Substitutions in a minibinder against a putative pre-16S rRNA nuclease

The target was a putative pre-16S rRNA nuclease from unclassified Spirochaetota.

Target sequence: MSACYTNREVYTMPDDVIYHGRYVGIDVGDSRVGVSISDENKTIAFPLAVIERENNSYGFNQIKKLLNEKTIDAFVVGLPVRSDGTLGKQGEKVKKYFNSLKEYFNVEVISWDERYTTVIAKKSLLETRSKLEKRKKAVDDIAAQIILQSYLDHINKK

Starting binder sequence: MSYLERLAREALIGADIAILFEVNGTTYFAAIDKDEDGEASDFNLVYKDSDGKVVVEPLPSSLELLIMMLEALKEKGIIKDYEIEYN

Predicted structure:
């Protein structure tokens, strides 16, 4: 944890190429995991995939394939904090996933309080003129993007 | 013109749907092709990174999802607007 993200540290790849790492957003569900990734400029989050968990090892291997050797600066995992500030059952499940993810990838993992993700973005998605079947899939597909975009907005603007 | 830049340009020219937007002075192009059934299936994002190199990223997305994302970015003021072209 402490090795990665000092205010002056940028890890570069060897040779003359400077690779800028990506942030990866994670939305942990009961049976599926949403994955998003930042652009190289760390300004926009894009939805990447929704994968089956099966077990964590299978899911992590699928995430590794999706990332395709890109340099990752951190995972950003949405943490469903209740309005009273407690984690509840879902929050505890996510915390376990968080620890497993950190261990598997050996990369910084950031918990991001989902209260920072805007309810307005979810409402806008639900209120689009797009129809019901596409809406259900779109909500699953975009959840990780909303989480990561909220984090990117926070670190880029304040 | 580099090989990657030529590929990006060819993808945009041949796209069934193209979406253009700008963030912090960087232009992003989404090139979307349709499959044999007329469904949007191949999504590629093209932009320049901070070093000025062209990036082409395949995105497993739907047109509806991309539009919803862009509307959210517009509502937040991250982008001013976006343009869609259908061919």
């Amino acid at each position: 944890m402490s090795a990665c993200y000092t205010n002056r540290e940028v890890y570069t790849m060897p040779d003359d190429v400077i690779y800028h790492g990506r942030y990866v957003g994670i939305d942990v569900g009961d049976s599926r995991v949403g994955v998003s990734i930042s652009d190289e400029n760390k300004t926009i989050a894009f939805p990447l995939a929704v994968i089956e968990r099966e077990n964590n090892s299978y899911g992590f291997n699928q995430i590794k394939k999706l990332l395709n050797e890109k340099t990752i600066d951190a995972f950003v995992v949405g943490l469903p904090v209740r309005s009273d500030g407690t984690l509840g059952k879902q929050g505890e499940k996510v915390k376990k996933y968080f620890n497993s993810l950190k261990e598997y990838f050996n990369v910084e993992v950031i918990s991001w309080d989902e209260r920072y993700t805007t309810v307005i973005a979810k409402k806008s998605l639900l209120e689009t003129r797009s129809k019901l079947e596409k809406r259900k899939k779109a909500v699953d597909d975009i959840a990780a993007q909303i989480i990561l975009q909220s984090y990117l907005d926070h670190i880029n603007k304040k | 013109m580099s090989y990657l830049e030529r590929l990006a340009r060819e993808a945009l020219i041949g796209a069934d749907i193209a979406i253009l937007f700008e963030v912090n002075g960087t232009t992003y192009f989404a090139a979307i092709d349709k499959d044999e059934d007329g469904e949007a299936s191949d999504f590629n994002l093209v932009y320049k990174d901070s070093d000025g190199k062209v990036v082409v990223e395949p995105l497993p997305s739907s047109l509806e999802l991309l539009i919803m994302m862009l509307e959210a970015l517009k509502e937040k003021g991250i982008i001013k607007d976006y343009e869609i072209e259908y061919n």

All structures and binding outcomes below were computed, and none was measured.

The first mutant of the binder was Y28L+P60M+E64L+E75M. Y28, on strand 2, hydrogen-bonded to target D39, N41 and T43 and lay against I44. Binder P60 rested on target L48, while E64 and E75 in the binder's helix 2 made only glancing contacts. Predicted affinity was much lower than for the starting design, which remained the incumbent. The mutant could not be placed reliably on the target. Losing the tyrosine's hydrogen bonds was a plausible cause, though it was not tested separately.

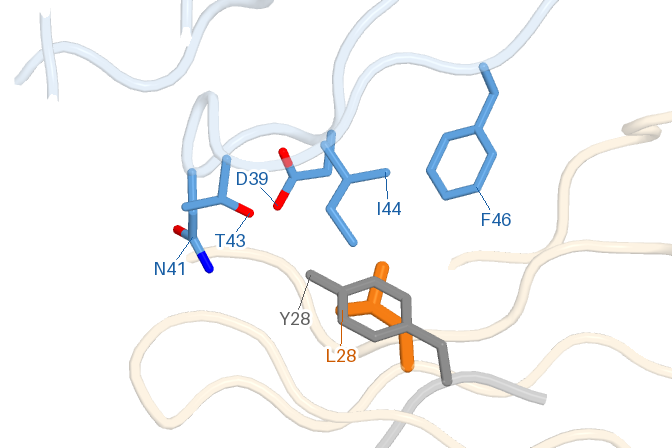
Y28L, with the old side chain in gray, the new one in orange, and target D39, N41, T43, I44 and F46 in blue. Each close-up shows one of several predicted models, with close polar atoms joined by dashes; some don't hold up in repeat predictions, and the text doesn't count them.

K48N changed a strand 3 residue whose backbone hydrogen-bonded to target N41. It was predicted to be tolerated, without a gain, and the incumbent stayed. Asparagine made the same backbone bond, which probably explained why the side chain mattered little.

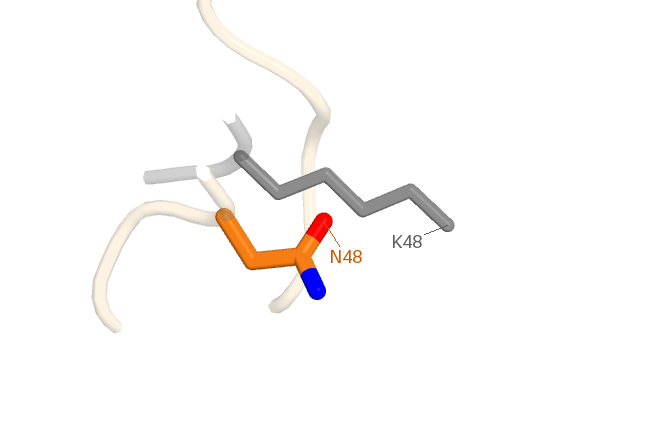
Close-up of binder substitution K48N.

In L65V+I78V, the helix 2 leucine had packed against target A138, D141 and I142, and the loop isoleucine had grazed target Q149 and D153. Predicted affinity was higher, and this mutant became the incumbent. V65 retained target D141 and I142, and V78 lightly touched target I44, Q149 and D153. Smaller side chains may have fitted more easily, but the contacts offered no clear explanation and did not single out either substitution.

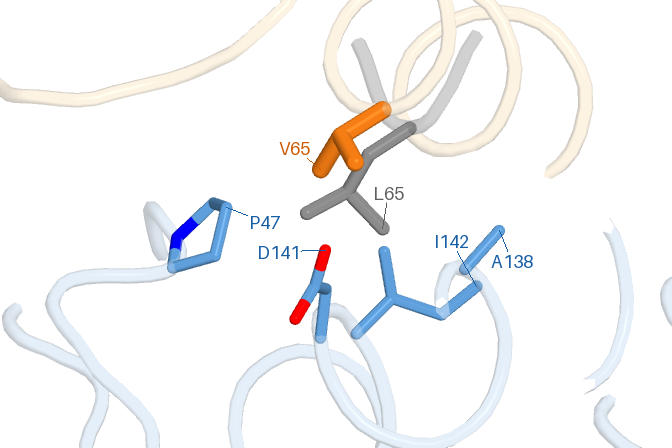
L65V with target P47, A138, D141 and I142.

Y47F+V55A+E57L+L59I altered strands 3 and 4. Y47 lay against target D39 and hydrogen-bonded to the backbone of target E40, a residue that binder V55 brushed. E57 formed a salt bridge with target R22, and L59 contacted target F46. The combination was predicted to be severely damaging, and no dependable binding geometry emerged. Removing both the tyrosine hydroxyl and the glutamate charge may have cost the polar contacts that positioned the sheet.

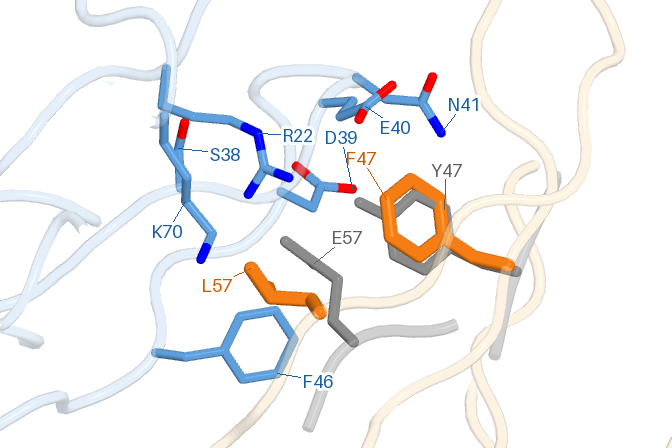
E57L and Y47F, overlaid on the incumbent's pose, with target R22, D39, E40 and F46.

M69A shortened a helix 2 side chain that leaned on target F46 and Q145. The substitution was predicted to be advantageous and was carried forward. A69 sat against target P47, and its backbone hydrogen-bonded to target Q145. Along the helix, binder M68 gained target L126, binder E75 a salt bridge to target K122, and binder K76 a contact with target Q149, although binder V65 lost target I142. Removing bulk seemed to let the helix settle more favorably.

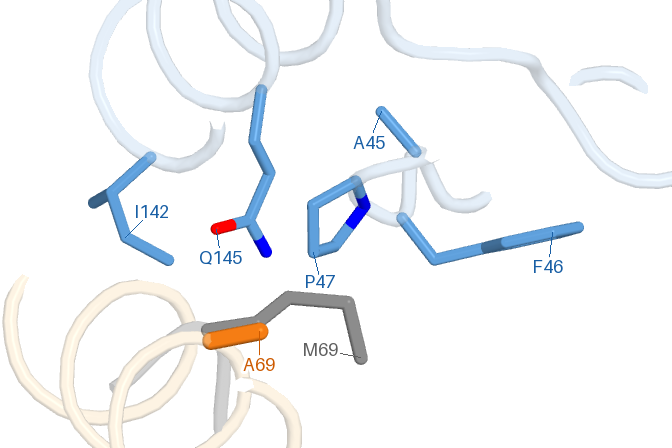
M69A with target A45, F46, P47, I142 and Q145.

Next came L45K+A69V+L73M+E75A. L45 touched target F46, A69 met target P47 and Q145, L73 lay against target I44 and Q149, and E75 paired with target K122. Predicted affinity was far lower than the incumbent's, and the complex had no trustworthy pose. A charge beside the target's phenylalanine or a branched residue at binder position 69 could each have been responsible.

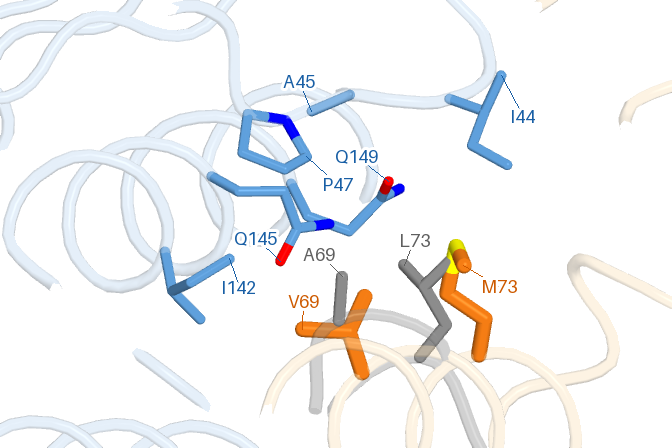
L73M and A69V with target I44, P47, Q145 and Q149.

Y47D replaced the tyrosine that packed against target D39 and bonded to the backbone of target E40. This single change was predicted to be highly damaging. D47 made no lasting contact and the binder shifted, losing the bond from its S50 backbone to target N41 and the packing of its V55 on target E40. Aspartate was probably too short to stand in for tyrosine, and its charge would be unwelcome beside two acidic target residues.

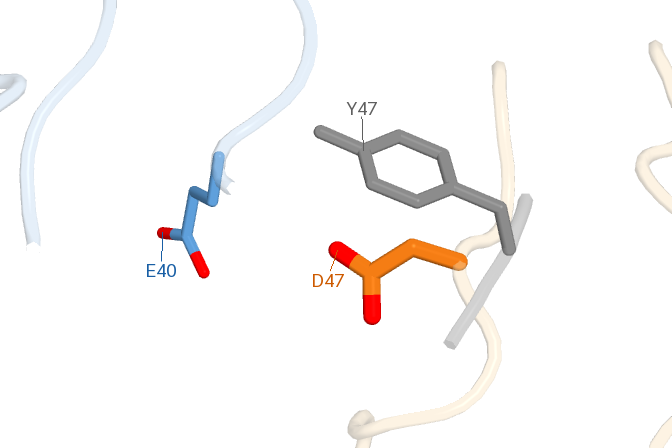
Y47D with target E40, the earlier binder overlaid on the mutant's pose.

L45Q+D49E+D51V+A69S combined sheet, loop and helix changes. L45 rested on target F46, D49 sat near the like charge of target E40, D51 hydrogen-bonded to target H20, and A69 met target P47 and Q145. The mutant had much lower predicted affinity. S69 still engaged target P47 and Q145, but the other new residues held no stable contacts. The pose moved, and binder Y47 and K48 lost their bonds to target E40 and N41. The harm therefore appeared to lie along the sheet, though no substitution was isolated.

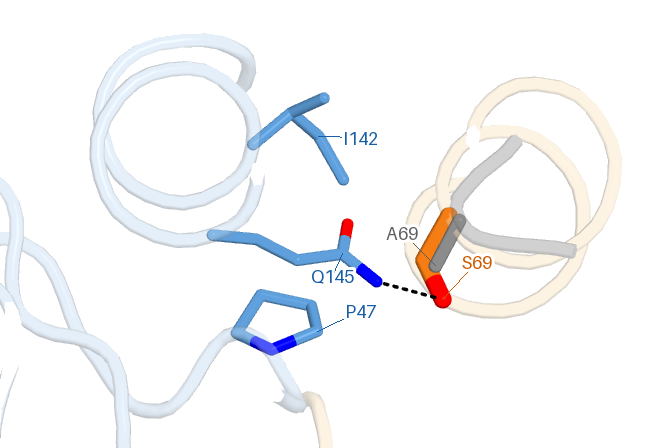
A69S with target P47, I142 and Q145.

A69G removed the methyl group that touched target P47. Predicted affinity was essentially unchanged, so alanine was retained. Glycine kept the backbone bond to target Q145 but not the P47 contact, and neighboring contacts were both gained and lost. Together with M69A, this suggested that being small mattered more here than the methyl's own packing.

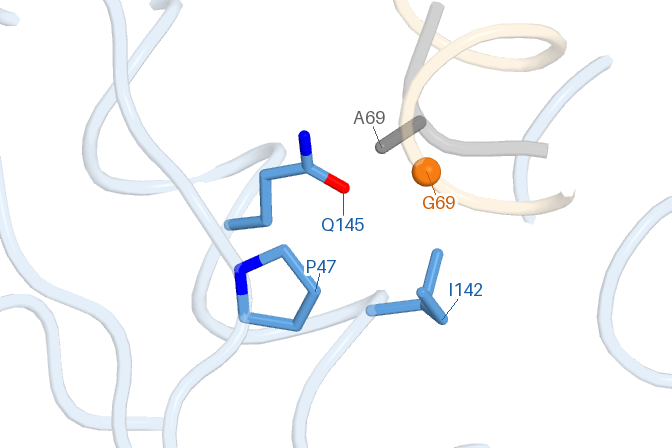
A69G with target P47, I142 and Q145.

E57D+E64N shortened two glutamates, the first salt-bridged to target R22 and the second lying against target R135. The pair was predicted to be tolerated but did not displace the incumbent. D57 preserved the salt bridge, whereas N64 had no persistent partner. Either acid apparently could reach the arginine, and the contact at binder position 64 seemed dispensable.

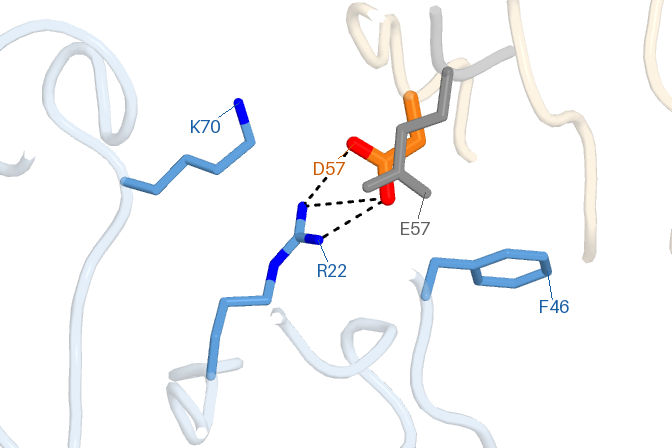
E57D with target R22, F46 and K70.

P60I exchanged the strand 4 proline that rested on target L48. Predicted affinity came out lower. Isoleucine still touched L48, while binder V65 gained target D141 and binder M68 lost target L126. These contacts did not explain the decline; proline's ring may have held the backbone in a useful shape.

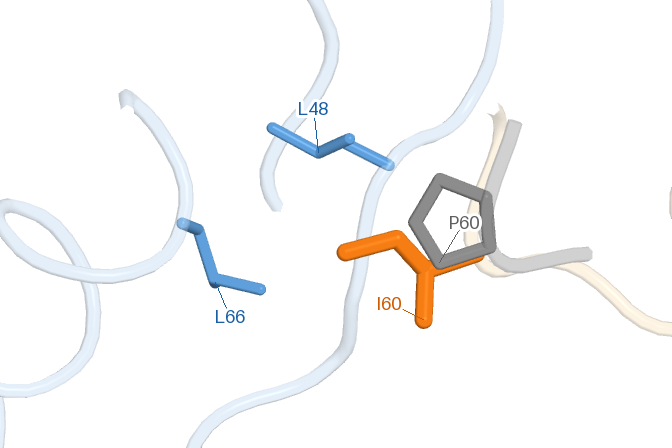
P60I with target L48 and L66.

A69Q+K76M changed the alanine facing target P47 and Q145, and a lysine that contacted target Q149 and formed a salt bridge with target D153. It was predicted to be strongly damaging. Q69 bonded to the backbone of target A45 and packed against P47, I142 and Q145. M76 touched target A121 and Q149 but could not form the salt bridge, and binder V65 and M68 lost packing. Renewed bulk at position 69, the missing charge, or both probably outweighed the new contacts.

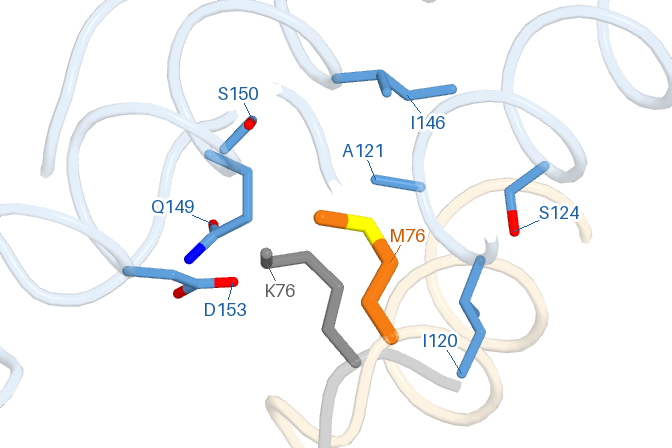
K76M with target A121, Q149, S150 and D153.

D49P replaced the strand 3 aspartate that lay close to the negative charge of target E40. The result was lower predicted affinity. P49 only skimmed target N41, and binder K48 and S50 both lost their backbone bonds to that residue. Proline likely distorted this stretch of backbone, costing more than any relief of charge repulsion returned.

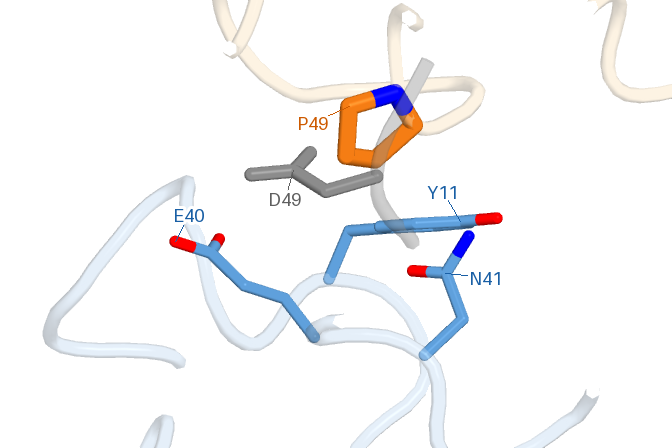
D49P with target Y11, E40 and N41.

M68A trimmed a helix 2 methionine in contact with target L126, A138 and I142. Predicted affinity was higher, making this the new incumbent. A68 packed against target L125 and I142. Binder V65, E71 and E75 picked up target D141, S124 and K123, respectively, while contacts with target A138 and K122 were lost. As at position 69, a short side chain appeared to let the helix seat better.

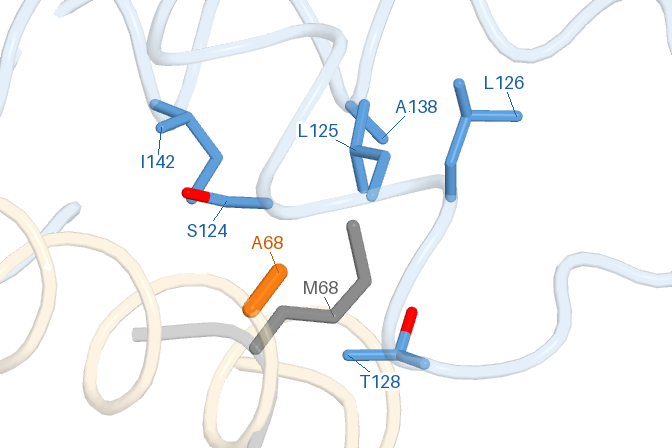
M68A with target L125, L126, A138 and I142.

D49N+S61G+E71L+K76R followed. D49 sat near target E40, and S61, in a binder loop, had no regular partner. E71 touched target S124, close to the like charge of target E127, and K76 engaged target Q149, S150 and D153. The set was predicted to be advantageous and was adopted whole. N49 hydrogen-bonded to target E40, L71 packed against target E127 and T128, and G61 stayed unengaged. R76 kept the salt bridge to target D153, and binder Y28 regained a bond to target N41. Relief of two acid-to-acid repulsions was a likely reason, but the credit could not be divided.

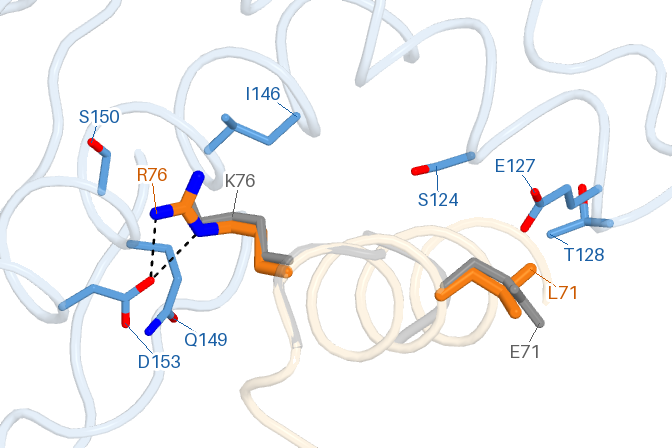
K76R and E71L with target E127, T128, Q149, S150 and D153.

In F43E+L45I+L59F+A69F, the first three original residues faced target F46, with F43 only just reaching it, while A69 met target P47 and Q145. Predicted affinity fell far below the incumbent's. E43 had no stable contact, I45 kept target F46, F59 moved to target P47, and F69 spread over target I44, F46, P47 and Q145. Binder F21, Y28 and Y47 each lost some packing. The added rings may have crowded the interface and disturbed the sheet's fit.

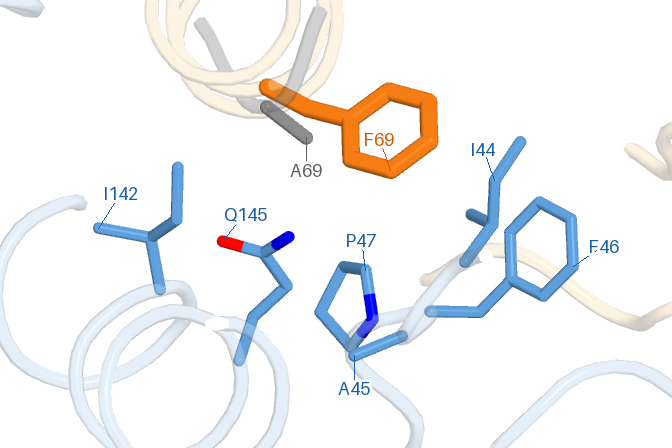
A69F with target I44, F46, P47 and Q145.

L7V+K48E involved a helix 1 leucine with no sustained target contact and the lysine whose backbone bonded to target N41. It was predicted to be tolerated, leaving the incumbent in place. V7 remained unengaged and E48 kept the bond. Even reversing the charge had little apparent effect, consistent with position 48 acting through its backbone.

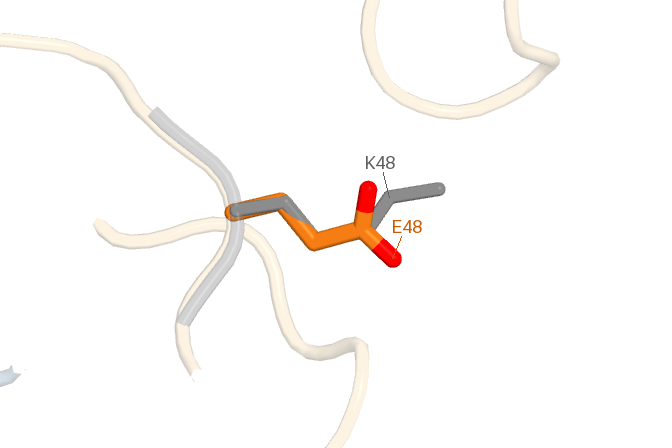
Close-up of binder substitution K48E.

A72N enlarged a helix 2 alanine that lightly touched target S124, I142, Q145 and I146. The substitution was predicted to be damaging and was not kept. N72 hydrogen-bonded to target Q145 and packed against I146, but binder A69 lost its own bond to Q145, and binder L70 and V78 lost target F46 and Q149, respectively. The larger, polar side chain probably made its contacts at its neighbors' expense.

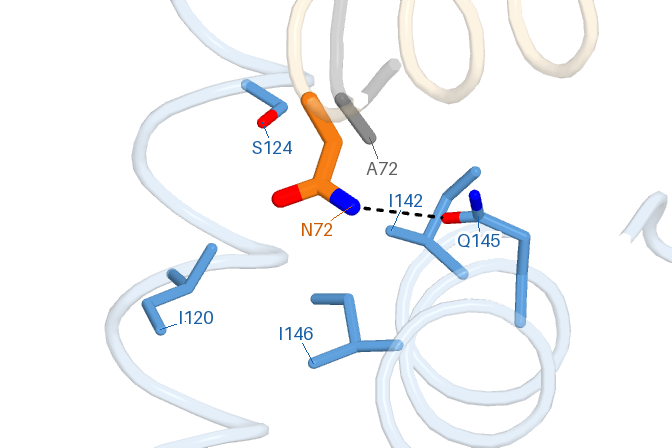
A72N with target S124, I142, Q145 and I146.

The best design overall carried D49N+S61G+L65V+M68A+M69A+E71L+K76R+I78V. Its predicted affinity was much higher than that of the starting design, and its interface was modelled with confidence.

Final binder sequence: MSYLERLAREALIGADIAILFEVNGTTYFAAIDKDEDGEASDFNLVYKNSDGKVVVEPLPGSLEVLIAALLALKERGVIKDYEIEYN

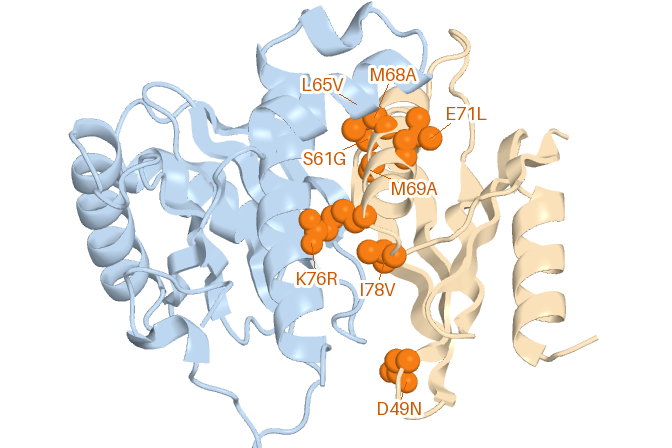
The final complex, with the target in pale blue, the binder in pale orange and the side chains that differ from the start as orange spheres.

Against the target's D39 to I44 loop, the predictions favored tyrosines at binder positions 28 and 47, which combined packing with hydrogen bonds, and an undisturbed backbone from 48 to 50. The side chain at 48 could vary. Neutral asparagine at 49 suited target E40, whereas proline there and aspartate at 47 were disfavored. Hydrophobic binder residues F21, V23, L45, L59 and L73 covered target I44 and F46, and proline was preferred to isoleucine at 60, beside target L48.

Along binder helix 2, the predictions favored small residues facing the target: alanine at 68 and 72, and alanine or glycine at 69. Extra bulk at these positions was best avoided even when it added contacts. Valine at 65 and at loop position 78, and leucine in place of an acid at 71, were supported only in combinations. At the edges, the favored designs kept an acid at binder position 57 for target R22 and a basic residue at 76 for target D153.